Researcher: The target is an XdhC family protein from uncultured Senegalimassilia sp.

Target sequence: MAYAARFLAGSRRGVRRRACGQRHRFGPVARGFSCTLFDCRPEFANAGKAHGAQQTVVGDYNDIAASLTLDERDYVLVMTHSHQHDFAVLEQVLRQPLAYVGFMGSRRKVATARERMLEAGIPGSALDAVHMPIGLDIKAETPEEIAVSIAAECILHRAAR

Starting minibinder: QESIEILYVDEEPIPNGIRLYYDYLFRGREEFGPVVVTDPNITPAEIKARLIAQARADIAAEQ

Structure prediction before any mutation:
């Protein structure tokens, strides 16, 4: 049975110098998942295929459904480098049942995400199911280690189904 | 007084202003903060000063 992981990722020029390397986000998760990279820029989406995404989608973070169909079997991973887009994406995906939702961010960003989602009318029970911050707490420090922590969490979640 | 470097800012329009989301560096650690600005004539220099002040307040509140 194939599982699908939807990476809702993106970048702004000028801020990617210290971002997690895109090359490392997909490697571990691609093993056992059919991975789709969603990005607002064609160049970044196309690079995702070179790094393990089976499918890429170029779309608008403010209207994901126009470009990407999601269902209850999907694992959605929210990790853009635009805070506003992260919150916009999270709101849209939480209005439907999904197998897994993970949200990348510090403790303070996770707290803000919760506040923003409650303001938008997202039930607290849906928020409690979100993996925020994304990834198992293995004290990951590098982009590669962060990718491992995310993959491990997805595998663990799949096994517990 | 230890320096704070603003690394990244983006914006979310709201009815009575703009919500700014920013990242800052303090003591080698990166952190996130939101802040609302209601002054429609705020300048880029004033925004930077406001973000640094907010970051210092947030740091103090954690202690």
């Amino acid at each position: 049975m194939a599982y699908a992981a939807r990476f809702l990722a993106g970048s702004r020029r000028g801020v990617r110098r210290r971002a997690c390397g895109q090359r490392h986000r997909f490697g571990p998760v691609a093993r056992g998942f059919s991975c789709t990279l969603f990005d607002c820029r064609p160049e970044f989406a196309n690079a995702g295929k070179a790094h393990g995404a089976q499918q890429t989608v170029v779309g608008d973070y403010n209207d994901i459904a126009a470009s990407l169909t999601l269902d209850e079997r999907d694992y959605v991973l929210v990790m853009t480098h635009s805070h506003q887009h992260d919150f916009a994406v999270l709101e849209q995906v939480l209005r439907q049942p999904l197998a897994y939702v993970g949200f990348m961010g510090s403790r303070r960003k996770v707290a803000t995400a919760r506040e923003r989602m409650l303001e938008a009318g997202i039930p607290g029970s849906a928020l409690d199911a979100v993996h925020m911050p994304i990834g198992l707490d293995i004290k990951a420090e590098t982009p590669e280690e962060i990718a491992v922590s995310i993959a491990a969490e997805c595998i663990l979640h799949r096994a517990a189904r | 007084q230890e320096s704070i470097e603003i690394l990244y800012v983006d914006e979310e329009p709201i009815p009575n202003g703009i919500r700014l989301y920013y990242d800052y560096l303090f003591r080698g650690r990166e952190e996130f903060g939101p802040v609302v600005v209601t002054d429609p004539n705020i300048t880029p220099a004033e925004i930077k000063a406001r973000l640094i002040a907010q970051a210092r307040a947030d740091i103090a509140a954690e202690q």

Modeller: All structures and binding effects here are model predictions, and experiments might show something different.

Researcher: How does the starting binder fare with E12D, E30L and E62G?

Modeller: It is predicted to bind much more weakly. In the binder's first strand, the shorter Asp12 keeps the salt bridge to target Arg116 and adds contact with Gln84. Binder positions 30 and 62 give up only glancing contacts, while Glu31 loses its salt bridge to target Arg108. Removing two acids near an arginine-rich surface may be the cost. The start remains the running best.

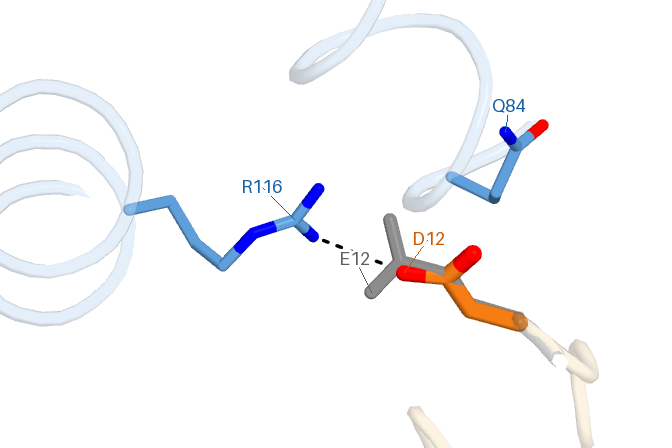
E12D beside target Gln84 and Arg116, with the old side chain gray, the new one orange and target residues blue. These views use one predicted model apiece and draw its polar contacts as dashes; some don't hold up in repeat predictions, and the text doesn't count them.

Researcher: What about R19K in the second strand with D58E in the helix?

Modeller: That pair is expected to reduce affinity sharply. Binder Lys19, like the arginine before it, puts a positive charge near target Arg116. The longer Glu58 gains salt bridges to target Arg107 and Arg108, but binder Glu31 loses its own bridge, and Tyr21 and Pro34 part from target Gln84 and Thr112, respectively. These mixed changes leave the size of the drop unexplained.

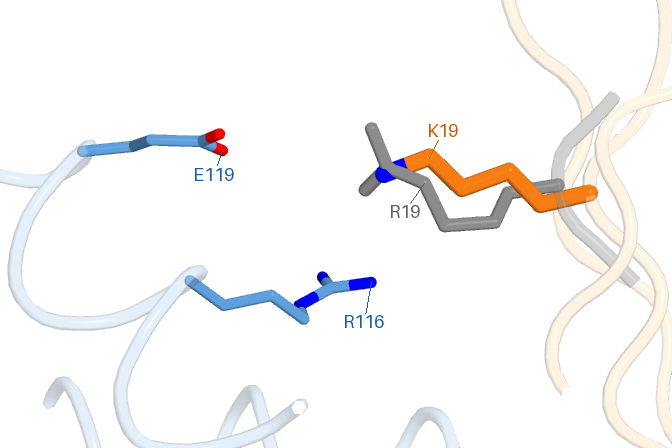
R19K with target Arg116 and Glu119.

Researcher: And a candidate with Y8E, D23M and D58P?

Modeller: It is predicted to bind far more weakly, and has no reliable placement on the target. Originally, binder Tyr8 hydrogen-bonds to target Arg12 and rests against Val15 and His83, while binder Asp23 hydrogen-bonds to that histidine. Losing the ring and the carboxylate could undo this patch, and proline may also distort the helix.

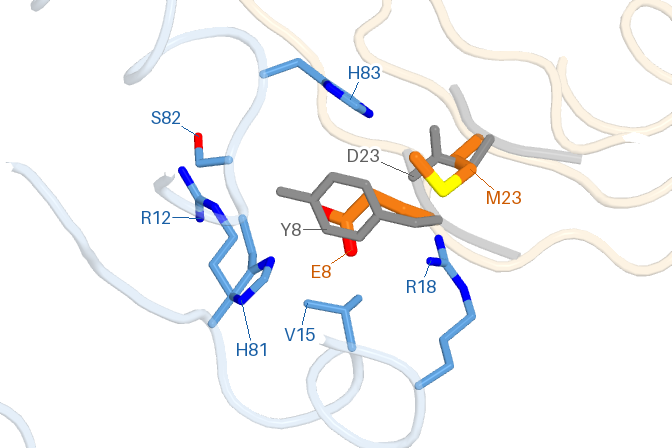
Y8E and D23M overlaid on the earlier design's pose, near target Arg12, Val15 and His83.

Researcher: What happens with D23E and F32Y?

Modeller: These substitutions are expected to reduce affinity greatly, leaving the binding arrangement uncertain. In the running best, Phe32 of the third strand nestles among target His83, Phe87, Arg108, Lys109 and Thr112. An added hydroxyl may fit poorly there, or lengthening binder Asp23 may spoil its hydrogen bond to target His83.

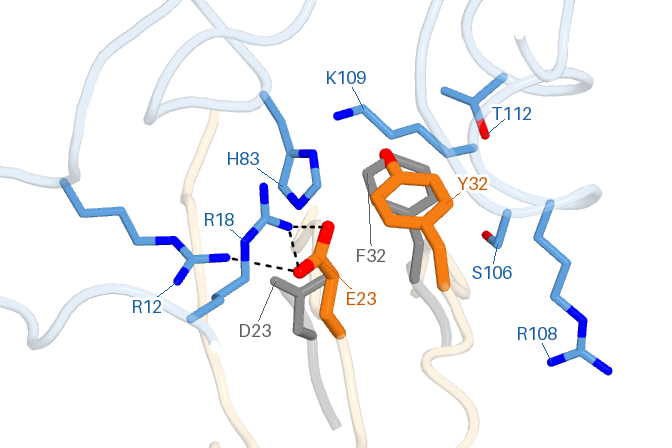
F32Y and D23E with target Arg12, His83, Arg108, Lys109 and Thr112.

Researcher: How about I4L with E31Y?

Modeller: This candidate is predicted to bind more tightly and becomes the running best, so both substitutions carry forward. Binder position 4, in a loop, has no lasting target contact before or after. Tyr31 has none either, giving up the glutamate's salt bridge to target Arg108. However, binder Pro34 and Gln54 now lie against that arginine, and Gln54 adds a backbone hydrogen bond. Releasing the arginine may let it settle better, though neither substitution is tested alone.

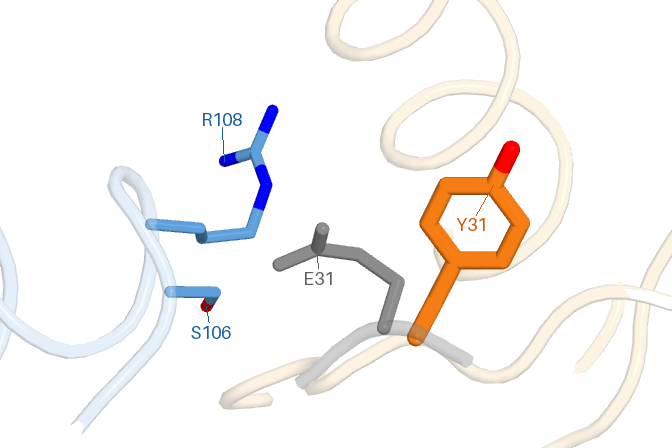
E31Y with target Ser106 and Arg108.

Researcher: On that background, what do R19K, Y22S and F32E do?

Modeller: They are expected to reduce affinity steeply, and no dependable pose emerges. Glutamate replaces the binder's well-surrounded Phe32 ring with a charge that is probably costly to bury. In the running best, Arg19 lies against target Arg116 and forms a salt bridge with Glu119, which lysine may not reproduce. Binder Tyr22 only grazes target His83, though it could support the fold.

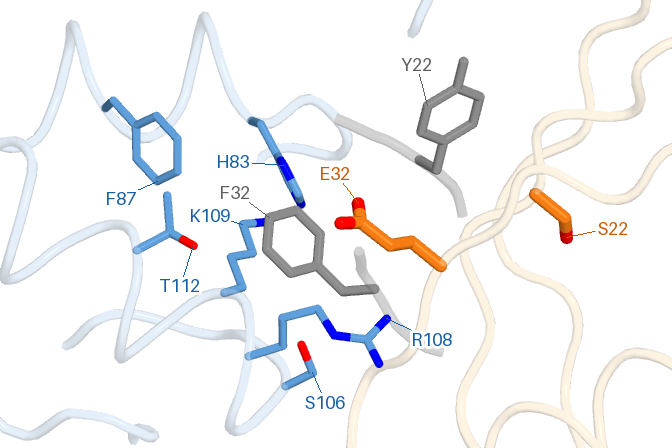
F32E and Y22S with target His83, Phe87, Arg108, Lys109 and Thr112.

Researcher: What is the prediction for L7E, Y22L and D58E?

Modeller: The candidate is predicted to bind much more weakly. Binder position 7 gains a salt bridge to target Arg16, and Glu58 keeps the one Asp58 now makes to target Arg108. But Leu22 lacks the tyrosine's light touch on target His83, binder Arg19 and Tyr21 lose their packing and hydrogen bond, respectively, with target Arg116, and binder Gln54 loses its backbone hydrogen bond. A new charge pair apparently cannot offset these losses.

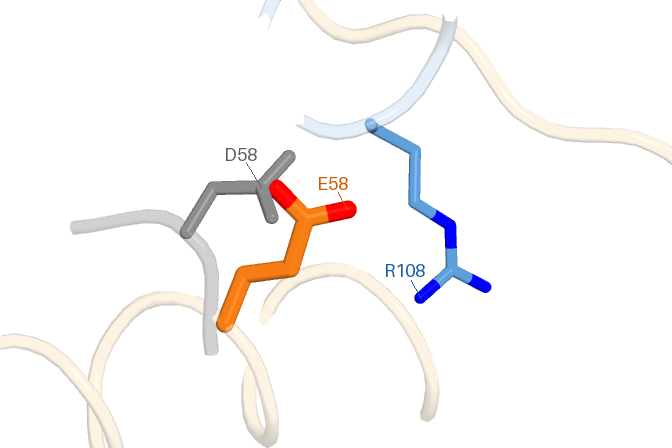
D58E beside target Arg108.

Researcher: And D10K together with E30Y?

Modeller: Together they are expected to reduce affinity greatly, with no trustworthy pose. Binder Asp10 accepts hydrogen bonds from the backbone of target His83 and Gln84, which a positively charged lysine side chain cannot do. Binder Glu30 has no persistent contact in the running best, so D10K is the likelier cause.

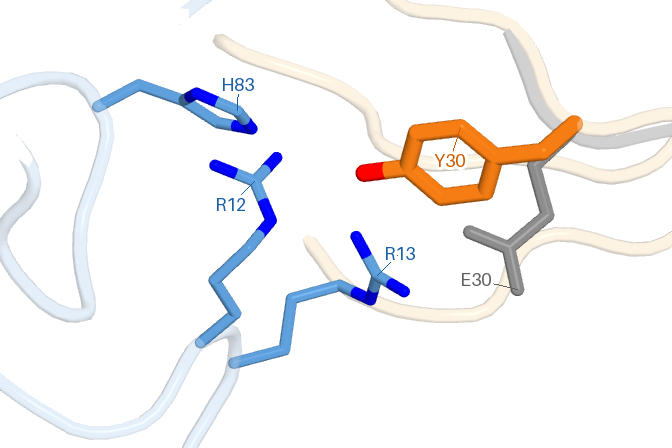
E30Y overlaid on the earlier design's pose, with target Arg12, Arg13 and His83.

Researcher: Suppose the substitutions are R19S, Y21L and F32E.

Modeller: Then the binder is predicted to bind far more weakly, and its position is unresolved. Its Tyr21 normally sits against target His83, Gln84 and Phe87 and hydrogen-bonds to Arg116. Leucine offers neither a flat ring nor a hydroxyl. With the binder's Phe32 ring and Arg19 charge also gone, several supports probably fail together.

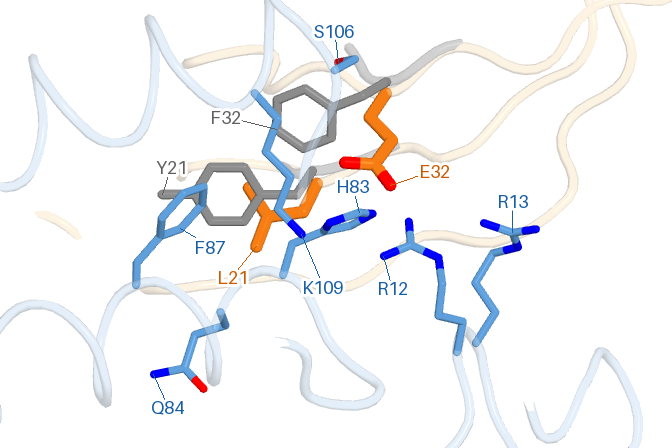
F32E and Y21L overlaid on the earlier design's pose, with target His83, Gln84, Phe87 and Lys109.

Researcher: What about E12D with Y21F?

Modeller: This pair is expected to reduce affinity markedly. The binder shifts, and neither new residue holds a target contact, whereas Glu12 and Tyr21 both engage target Arg116 in the running best. Binder Pro34 and Gln54 also leave target Arg108. Since Asp12 retains its salt bridge in the first candidate, the missing tyrosine hydroxyl is a plausible cause, although both candidates containing E12D fare badly.

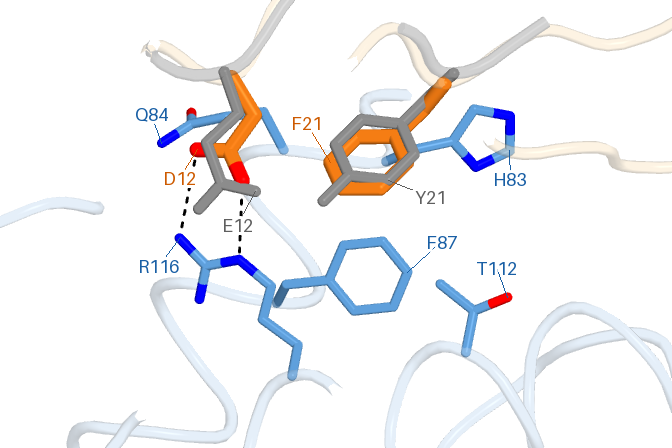
Y21F and E12D with target His83, Gln84, Phe87 and Arg116.

Researcher: How do R19I and D58E compare with the running best?

Modeller: With them, the design is predicted to bind much more weakly. Binder Glu58 preserves the packing and salt bridge with target Arg108. Ile19, short and uncharged, loses the arginine's contacts with target Arg116 and Glu119, and binder Pro34 comes away from target Thr112. Arginine's reach to the glutamate may be worth the nearby like charge, though D58E could share the blame.

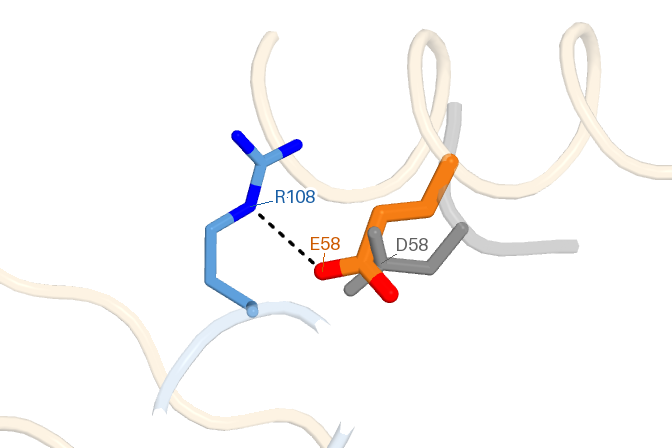
D58E with target Arg108.

Researcher: And D23Q with D58V?

Modeller: These are expected to reduce affinity severely, and the complex has no convincing geometry. Both remove a binder acid: Asp23 hydrogen-bonds to target His83, and Asp58 pairs with target Arg108. Valine cannot form a salt bridge, and glutamine may be too long to reproduce the aspartate's hydrogen bond.

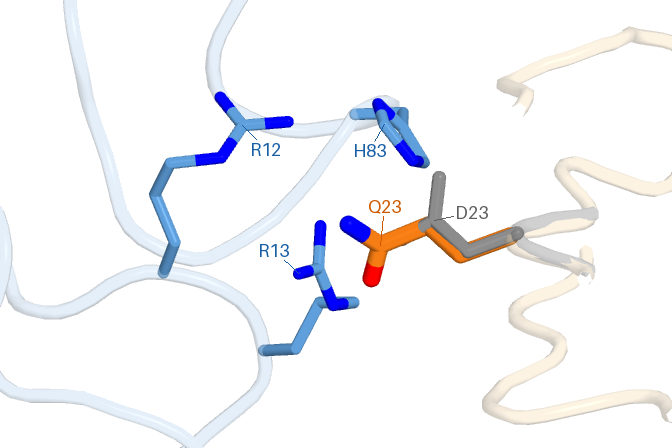
D23Q overlaid on the earlier design's pose, near target Arg12, Arg13 and His83.

Researcher: What comes of L7T, Q54M and E62D?

Modeller: They are expected to enhance affinity, and all three join the running best. In the binder's helix, Met54 keeps the glutamine's backbone hydrogen bond and packing with target Arg108. Its flexible, nonpolar side chain may better suit the arginine's hydrocarbon stretch. Binder positions 7 and 62 still make no sustained contact, while Tyr8 gains packing against target Arg12, and binder Asp10 against target His83. No single substitution can take the credit.

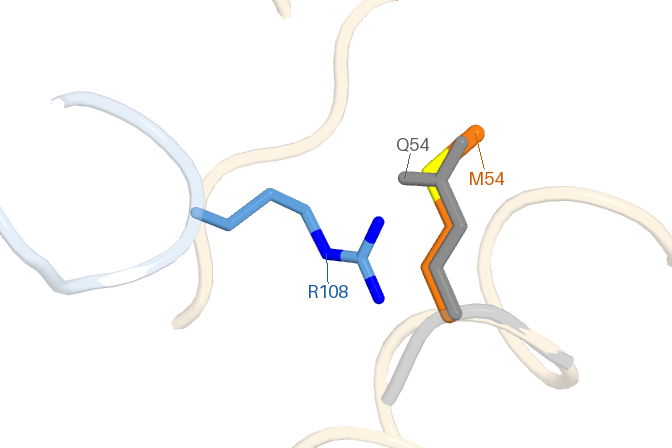
Q54M beside target Arg108.

Researcher: From there, what about D10N, R19K and D58E?

Modeller: That candidate is predicted to bind far more weakly. Binder Asp10 hydrogen-bonds to target Ser82 and the backbone of His83 and Gln84, but Asn10 merely brushes the latter two, suggesting that the charge matters. The pose moves, Lys19 loses the arginine's contacts, and binder Tyr21 leaves target Gln84 and Phe87. New contacts, including those from binder Glu58 to target Arg107, apparently do not compensate.

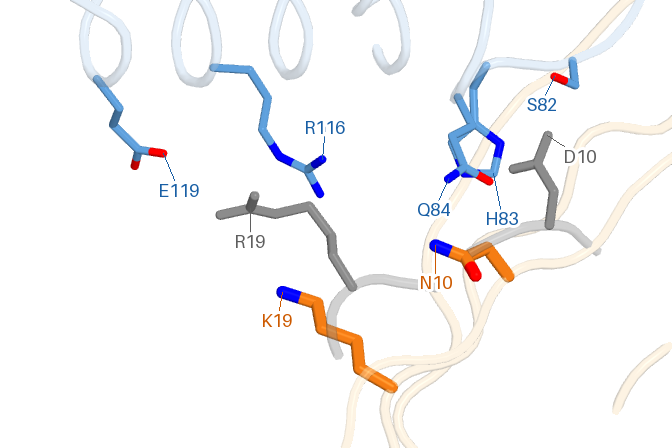
D10N and R19K with target Ser82, His83, Gln84, Arg116 and Glu119.

Researcher: How does a candidate with E30Y, F32S and M54L do?

Modeller: It is predicted to bind much more weakly, without a settled pose. In the current running best, Glu30 forms a salt bridge with target Arg16, which tyrosine cannot retain. Serine is probably too small to fill the space of binder Phe32, and branched Leu54 may fit target Arg108 differently from methionine.

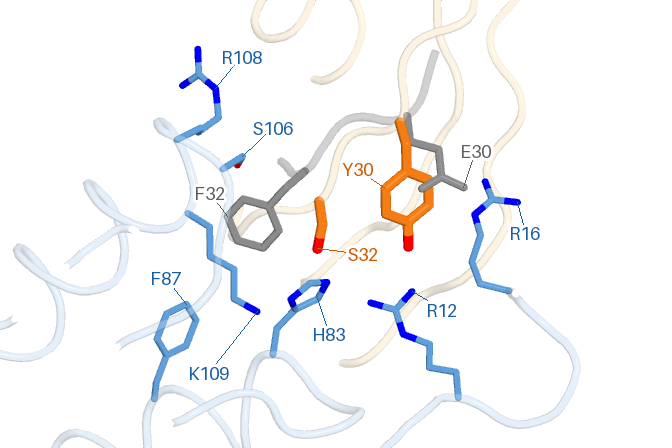
F32S and E30Y overlaid on the earlier design's pose, with target Arg16, His83, Arg108 and Lys109.

Researcher: And S3G with L25I?

Modeller: Predicted affinity is essentially unchanged, so neither substitution is kept. Binder position 3 is in a loop and position 25 in the second strand. Neither steadily touches the target before or after, which fits the neutral outcome.

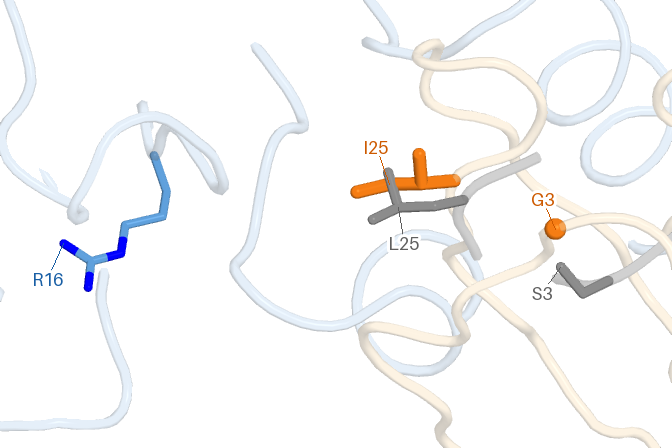
L25I and S3G with target Arg16.

Researcher: What is the effect of E12L, Y21M and A61P?

Modeller: They are expected to reduce affinity greatly, and the binder cannot be placed with any certainty. Leucine cannot keep binder Glu12's salt bridge to target Arg116. Methionine lacks both the hydroxyl that binder Tyr21 offers that arginine and the ring it lays against target His83, Gln84 and Phe87, so these losses probably matter. Binder Ala61 only skims target Arg107, but proline there may disturb the end of the helix.

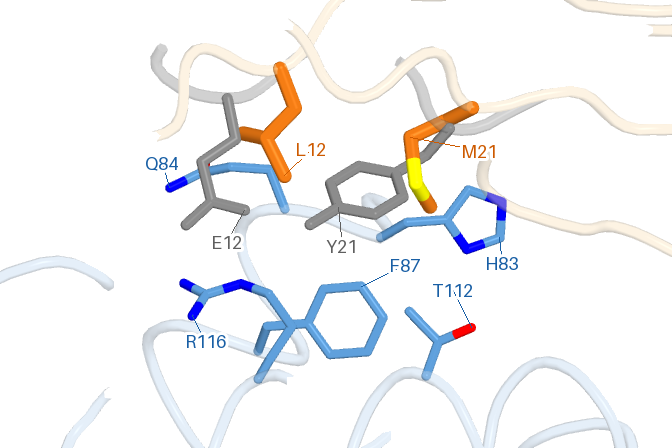
Y21M and E12L overlaid on the earlier design's pose, with target His83, Gln84, Phe87 and Arg116.

Researcher: Which design is best overall?

Modeller: The one carrying I4L, L7T, E31Y, Q54M and E62D. It is predicted to bind far more tightly than the start, with a confidently modelled interface.

Its sequence: QESLEITYVDEEPIPNGIRLYYDYLFRGREYFGPVVVTDPNITPAEIKARLIAMARADIAADQ

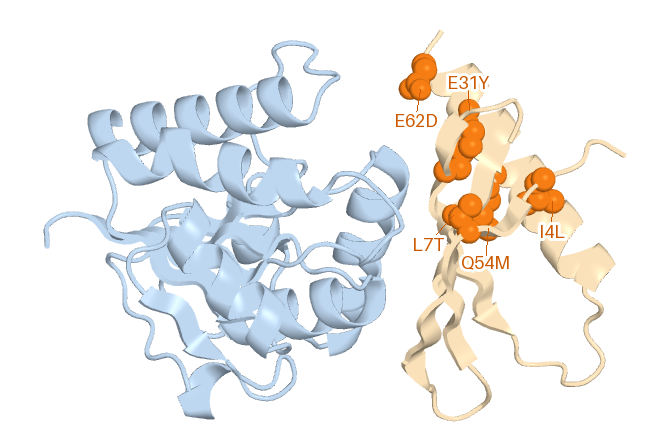
The whole final complex, with the target pale blue, the binder pale orange and side chains that differ from the start as orange spheres.

Researcher: What does this target want from a binder?

Modeller: The predictions favor aromatic rings and short acids around target His83. On the binder, that means Tyr8 against target Arg12 and His83, Tyr21 spanning target His83, Gln84, Phe87 and Arg116, and Phe32 between target His83 and the helix bearing Arg108, Lys109 and Thr112. Binder Asp10 supplies hydrogen bonds to target Ser82 and the adjoining backbone, while binder Asp23 engages target His83 and Arg12.

Around that center they favor complementary charges: binder Glu12, Arg19, Glu30 and Asp58 pair with target Arg116, Glu119, Arg16 and Arg108, respectively. Binder Pro34 and Met54 give that last arginine nonpolar surfaces to rest on.

They argue against removing the central rings, neutralizing or reversing the central acids, and assuming that an extra salt bridge helps. Even conservative swaps such as D10N, E12D, R19K, Y21F, D23E, F32Y and D58E appear only in candidates predicted to bind much more weakly. Because substitutions always come in groups, each of these individual preferences remains an inference.